Designing a minibinder against bacterial hypoxanthine phosphoribosyltransferase

The binder covered a stretch of loops on bacterial hypoxanthine phosphoribosyltransferase, together with the neighbouring C-terminal helix. This surface mixed aromatic and small nonpolar side chains with charged ones. Every structure and every effect on binding described here was predicted by computer, and none was measured.

Target sequence: MQNDIQSVLLSESQLKEIVERLGEQISKDYEGKRLLLVSVLKGSVVFMGDLMRAIKIPCFIDFMSVSSYGNGTSSSGVVKIIKDLDTNVIEGTNLLIVEDILDSGRTLSYLKDILARRNPESIRICTLLDKPDRRTVDLKADYVGAQIPDAFVVGYGLDYAECFRNLPYVGIVKPEAVERIAKESNNI

Starting binder, 63 residues: MHFLSKSELKVFSYEDLKEVLEYSIEELKEYQKNGKNQSDIYEIVYYKYYIKLLRRLIKKKKQ

Modelled complex:
Amino acid sequence: MQNDIQSVLLSESQLKEIVERLGEQISKDYEGKRLLLVSVLKGSVVFMGDLMRAIKIPCFIDFMSVSSYGNGTSSSGVVKIIKDLDTNVIEGTNLLIVEDILDSGRTLSYLKDILARRNPESIRICTLLDKPDRRTVDLKADYVGAQIPDAFVVGYGLDYAECFRNLPYVGIVKPEAVERIAKESNNI
Amino acid sequence: MHFLSKSELKVFSYEDLKEVLEYSIEELKEYQKNGKNQSDIYEIVYYKYYIKLLRRLIKKKKQ
């Protein structure tokens, strides 16, 4: 697994410092408010676990799982919710969507719109990683861990074909490993 | 990553698998049209194998 990594983009210690900074900022901003962290599975699972422990005020957590597929047009792609929140009653709750990486923003924009219609007190976005040059919708994260170059990254919950999620850092996979893993993962 | 696993796909209906296939073909076309950097290449590689899997699963559902 580590032999398949070309380079480390964010080390374990850099990630720890980022999470502590975000946790401090969120704790200050939400002091005295009912806070619900909504993590979109599976890529954000590690970030969510560390972030919630860095938040020093009471907070609740929940998870969503989604897939995006459309009925033939990429501009109108449909997001299917596989697992929704445990409850749809979020009135009076301040939602913070916790994402691993924000690139195009299409899926997250759709989720934000769905959740907004359930009348939370507020709804904001926290992303560990941001690729703003990839953005295709008018969406902006309220909390950003780090902006990264336009590279495919793995680790700290992020995957390629379900691989590398358990790396303690964010890294770039070697090209030769990418072909092997994609083929093996799809039984080709 | 936005891909479904083989085990997740196996429980999809024939109609849902066809919808995922159509979407995946369109996404591959967009990456191929615009993409030449490392990030796009990695997505293209995965989509090509993912589409082969989808076609195989769809064929099995017909039988």

The binder's third helix lay along the target from F152 to I188, while its second helix faced the loop around target Y69. Each trial was compared with the parent sequence, meaning the best design up to that point. Substitutions always refer to the binder.

Trial 1. Y23D and D40W replaced a tyrosine lying against target S68, Y69 and G70, and an aspartate that formed a salt bridge with target R134. Predicted affinity fell sharply. D23 reached only Y69, and W40 rested on R134 without pairing with its charge. Losing ring coverage, the salt bridge or both could have been responsible.

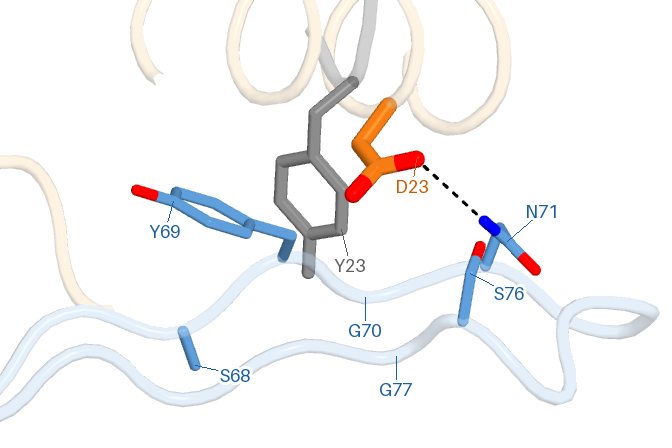
Y23D beside target S68, Y69 and G70, with the old side chain gray, the new one orange and target residues blue, as in all close-ups. Throughout, dashed lines are the polar contacts of just the one model drawn; only those that persist from model to model count as bonds in the text.

Trial 2. E27M changed a glutamate that grazed target R106, and L53M a leucine touching target N186. The pair raised predicted affinity and entered the parent sequence. M27 had no lasting contact with the target and M53 still met N186, so the contacts did not explain the gain.

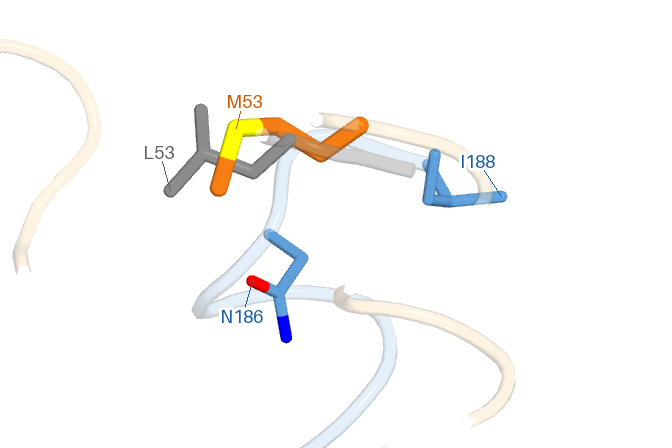
L53M near target N186 and I188.

Trial 3. Next came F12M, Y46F and Y50R. F12 had no stable target contact. Y46 lay against target Y160, A161, A182 and N186, hydrogen-bonding to S185 and N186, while Y50 touched N186. Predicted affinity rose, and all three were carried forward. M12 reached target Y69, F46 kept the ring's packing without its hydrogen bonds, and R50 donated a hydrogen bond to N186. Arginine may have taken over the polar role, although no substitution could be credited alone.

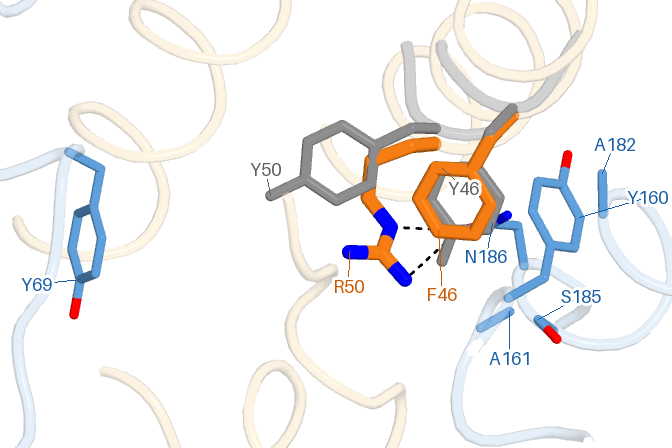
Y46F and Y50R with target Y160, A161, A182, S185 and N186.

Trial 4. Y23N, E26K and D40E altered the ring on target S68 and Y69, a glutamate skimming target S74, and the partner of target R134. The variant was set aside because predicted affinity fell. N23 only brushed G70 and G72, and K26 found no regular partner. Since E40 preserved the salt bridge, the missing ring was a plausible cause, though binder Q38 also lost hold of target F152.

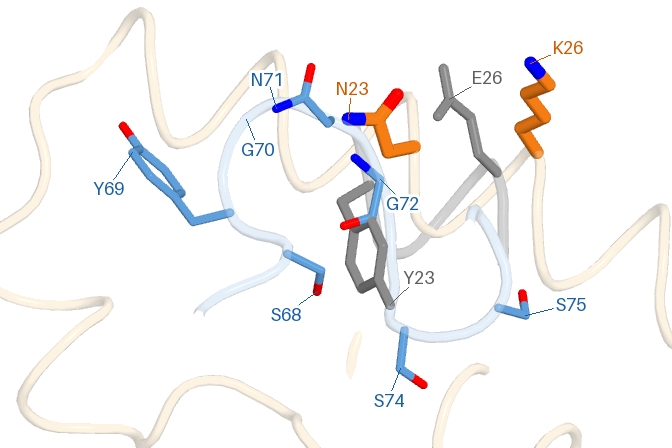
Y23N and E26K beside target S68, Y69, G70, G72 and S74.

Trial 5. Before F3I, E30W and Q38S, F3 touched target Y160 and A161, and E30 paired with target R106. Q38 lay on target A151 and F152, hydrogen-bonding to the latter's backbone. Predicted affinity dropped steeply. None of the replacements kept a firm contact. Serine was probably too short to stand in for glutamine, but an aromatic contact and a salt bridge vanished as well.

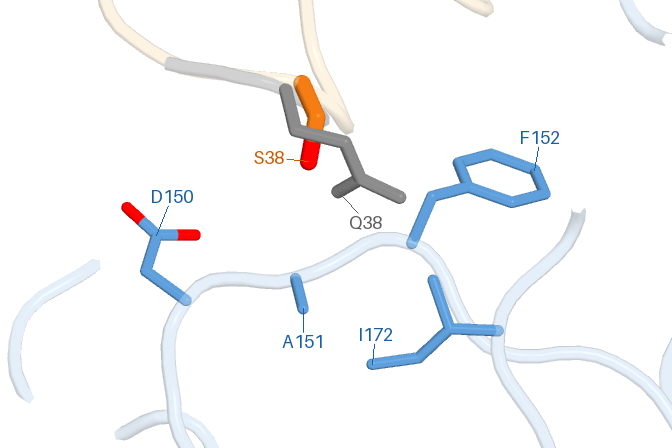
Q38S near target A151 and F152.

Trial 6. S39G removed a side chain touching target A151 and F152. Y42Q replaced a ring that sat among target F152, V173, P175 and V178 and hydrogen-bonded to the V173 backbone. Predicted affinity went down. G39 made only glancing contacts, while Q42 kept a backbone hydrogen bond to target Y160 but lost V173 and P175. Glutamine probably filled this nonpolar site less well, and glycine may have loosened the helix.

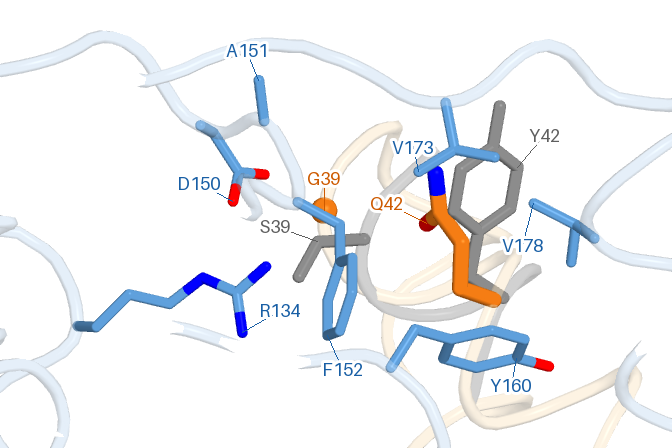
Y42Q and S39G with target A151, F152, Y160, V173 and V178.

Trial 7. K6Y, F46Y and R50P changed a lysine bonded to the backbone of target E184 and N187, the ring beside target Y160 and A161, and the arginine bonded to target N186. A large fall in predicted affinity followed. The variant could not be placed reliably, so its contacts were unknown. Proline lacks a backbone NH and could have disrupted the third helix.

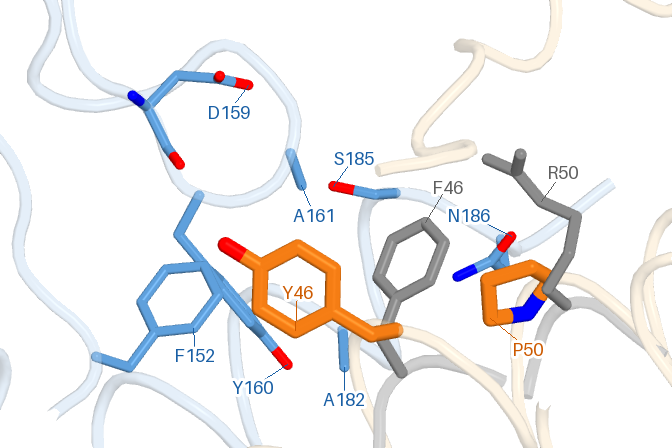
F46Y and R50P, overlaid on the parent's pose, near target Y160, A161, A182 and N186.

Trial 8. L4P and E26L replaced a leucine against target Y69 and a glutamate at the fringe of target S74. Predicted affinity declined. P4 still touched Y69 and L26 settled against S74, but binder F3 lost target Y160, and binder F46 lost A182 and N186. Proline may have redirected the N-terminal loop.

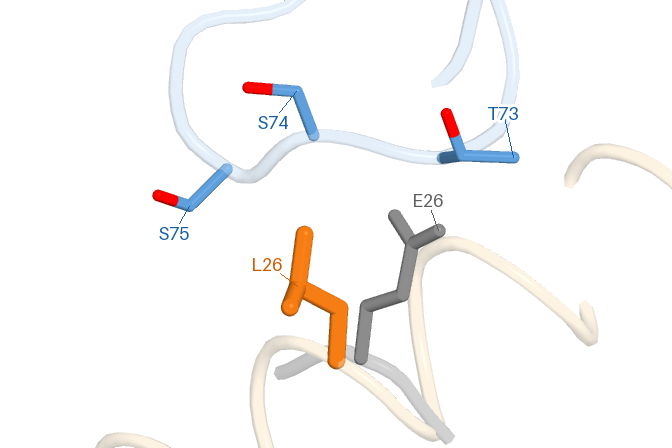
E26L beside target T73, S74 and S75.

Trial 9. N37S shortened a residue hydrogen-bonded to target R134 and D150, while S39A removed a hydroxyl beside target A151 and F152. Predicted affinity held about level, and the parent sequence stayed. S37 made both hydrogen bonds, and A39 added contact with D150, though binder D40 now sat near that like charge. The small replacements apparently did much the same jobs.

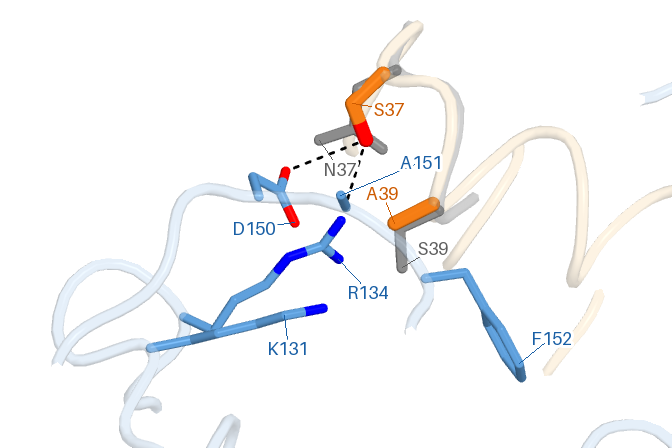
S39A and N37S with target R134, D150, A151 and F152.

Trial 10. M12W enlarged a residue on target Y69, and V45E charged one lying against target V178 and E179. Together they lowered predicted affinity greatly. W12 still touched Y69, while E45 kept V178 but stood close to E179. Repulsion between the two glutamates was a likely cause, although the tryptophan could have contributed.

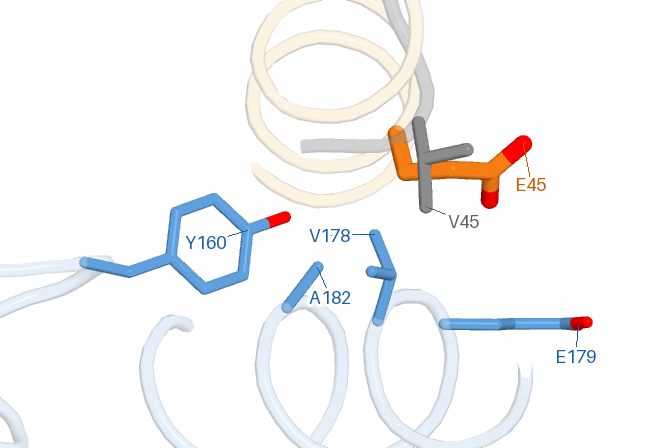
V45E near target V178 and E179.

Trial 11. F3L, E19Q and Y42R changed the ring on target Y160 and A161, a glutamate loosely adjoining target Y69 to N71, and the tyrosine between target F152 and V173. Predicted affinity fell a long way. L3 lost Y160, Q19 remained peripheral, and R42, like glutamine earlier, lost V173 and P175. Binder Q38 also came away from F152. Flexible side chains seemed poor replacements for these rings.

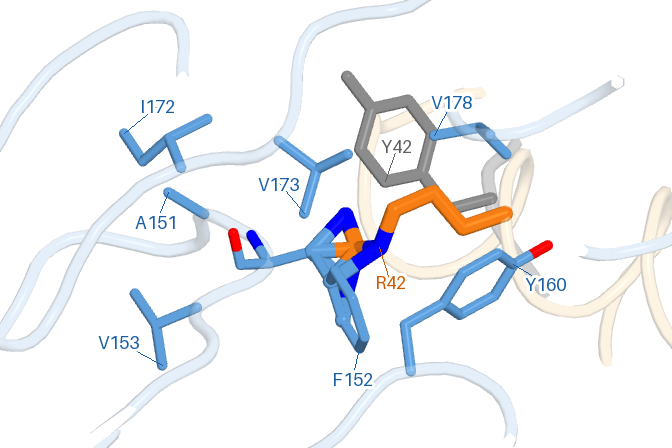
Y42R among target F152, Y160, V173 and V178.

Trial 12. Q38Y, Y42M and R50Q replaced three hydrogen-bonding side chains, whose target partners were the F152 backbone, the V173 backbone and N186, respectively. The drop in predicted affinity was severe. No trustworthy arrangement of the complex emerged, leaving the cause uncertain. Methionine could not have reproduced the tyrosine's hydroxyl bond.

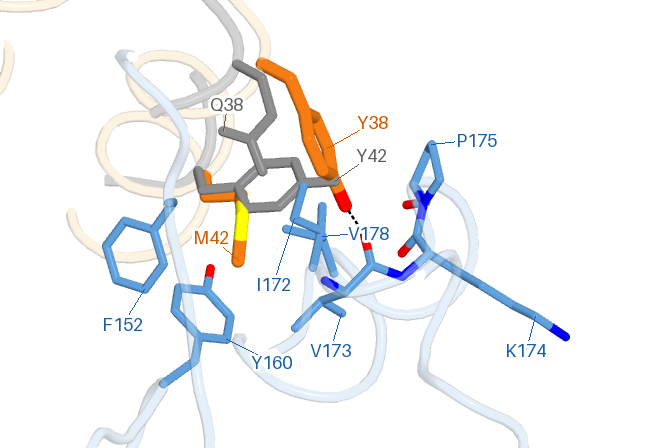
Y42M and Q38Y near target F152, Y160, V173, P175 and V178.

Trial 13. M1R, S39P and E43M acted on a methionine grazing target D159, the serine on target A151 and F152, and a glutamate against F152. Predicted affinity increased, giving a new parent sequence. R1 lay on target F152 and L158 and hydrogen-bonded to the backbone of V153 and D159. P39 added D150, M43 kept F152, and binder F3 gained F152 and D159. The group probably enclosed the F152 ring better. Proline also suits a helix's first turn, where position 39 sat.

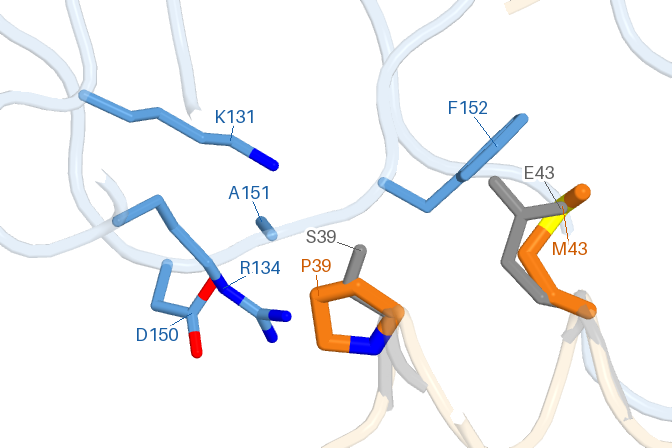
S39P and E43M with target D150, A151 and F152.

Trial 14. Ahead of F3H, E26D and M53Q, F3 touched target F152 and D159 to A161, E26 hydrogen-bonded to target S74, and M53 lay on target N186 and I188. Predicted affinity fell. H3 merely brushed E162, and the shorter D26 lost its bond. Q53 kept both partners and added a hydrogen bond to the N186 backbone, which pointed suspicion at the other two substitutions.

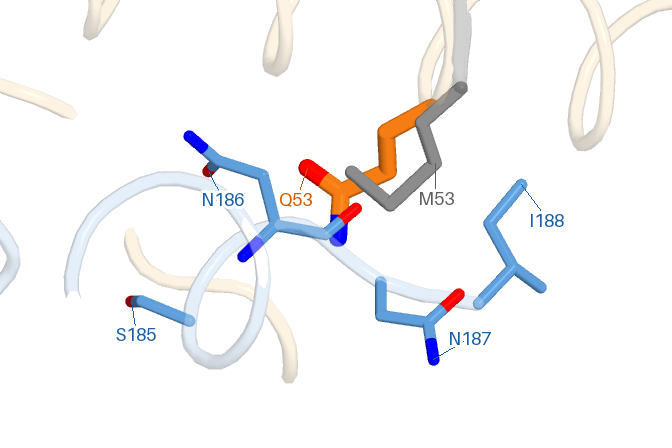
M53Q beside target N186 and I188.

Trial 15. Q38P replaced the glutamine bonded to the target F152 backbone, and F46Y restored a hydroxyl to the ring on target Y160 and A161. The result was lower predicted affinity. Y46 added A182, but P38 hardly reached the target, and binder F3 lost F152. The missing glutamine bond offered one explanation, though the hydroxyl's effect was not isolated.

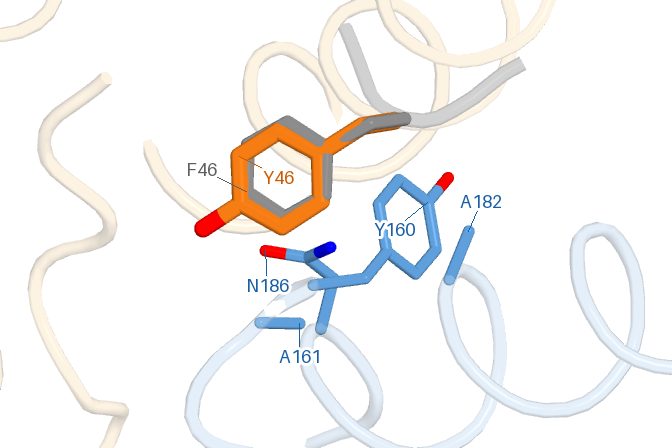
F46Y with target Y160, A161, A182 and N186.

Trial 16. D16F changed an aspartate skimming target Y69, and Y23V the ring on S68 and Y69. Y49W enlarged a residue spanning target E179, A182, K183 and N186 and hydrogen-bonded to E179. Predicted affinity slipped below the parent's. F16 met Y69, V23 touched S74 instead, and W49 kept the tyrosine's partners. The cost may have come from losing Y23, or from binder R1 and F3 giving up contacts around target F152.

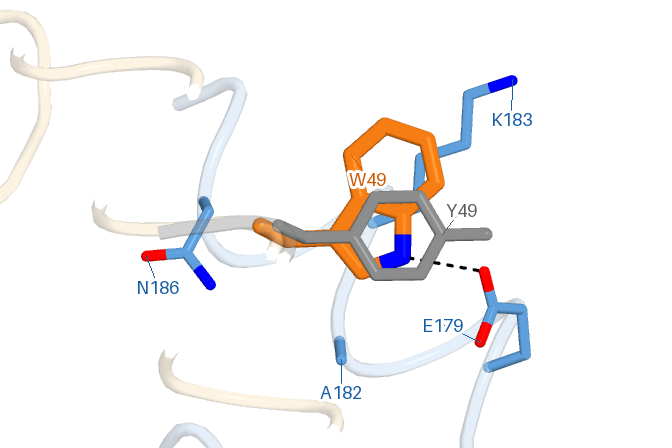
Y49W along target E179, A182, K183 and N186.

Trial 17. D40L, F46L and Y49W altered the salt bridge to target R134, the ring on target Y160 and A161, and the tyrosine along the target's C-terminal helix. Predicted affinity fell heavily. L46 and W49 retained their partners, but L40 scarcely met R134, and binder F3 lost F152, D159 and Y160. As in trial 1, removing the charge at position 40 may have been costly.

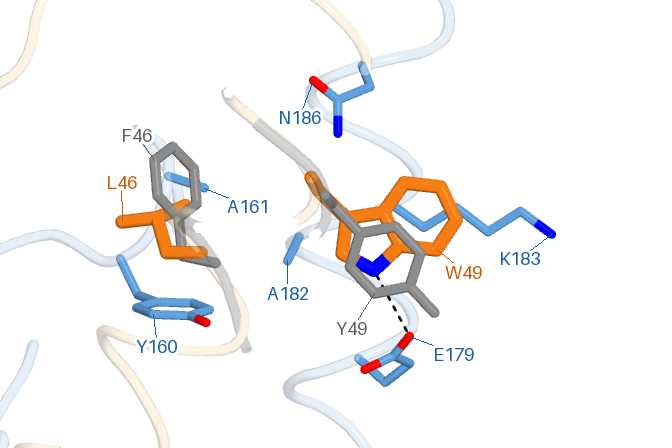
Y49W and F46L with target Y160, A161, E179, A182, K183 and N186.

The best design came from trial 13 and carried M1R, F12M, E27M, S39P, E43M, Y46F, Y50R and L53M. Its predicted affinity was far above that of the start, and its interface was modelled with confidence.

Final binder: RHFLSKSELKVMSYEDLKEVLEYSIEMLKEYQKNGKNQPDIYMIVFYKYRIKMLRRLIKKKKQ

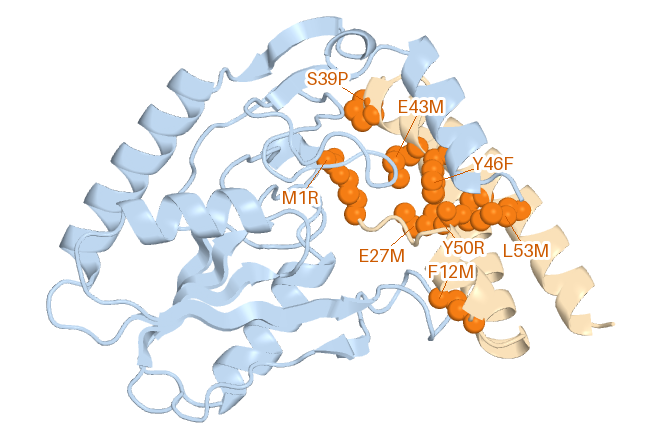
The whole final complex, with the target pale blue, the binder pale orange and side chains that differ from the start as orange spheres.

Because substitutions came in groups, the preferences at individual positions remained inferences. Overall, the predictions favored surrounding target F152 and Y160. In the binder, this meant phenylalanine at 3 and 46, glutamine at 38 to bond to the F152 backbone, and tyrosine at 42 to cover nonpolar residues while bonding to the V173 backbone. Arginine at 1, proline at 39 and methionine at 43 completed that patch.

Around it, the predictions favored binder Y23 on the target's Y69 loop and an acid at 40 facing target R134. Along the target's C-terminal end, they favored a small nonpolar residue at binder position 45, tyrosine at 49, arginine at 50 and methionine at 53. They argued against replacing the rings at 3, 23 and 42, removing the charge at 40, placing an acid beside target E179, or putting proline in the middle of the third helix.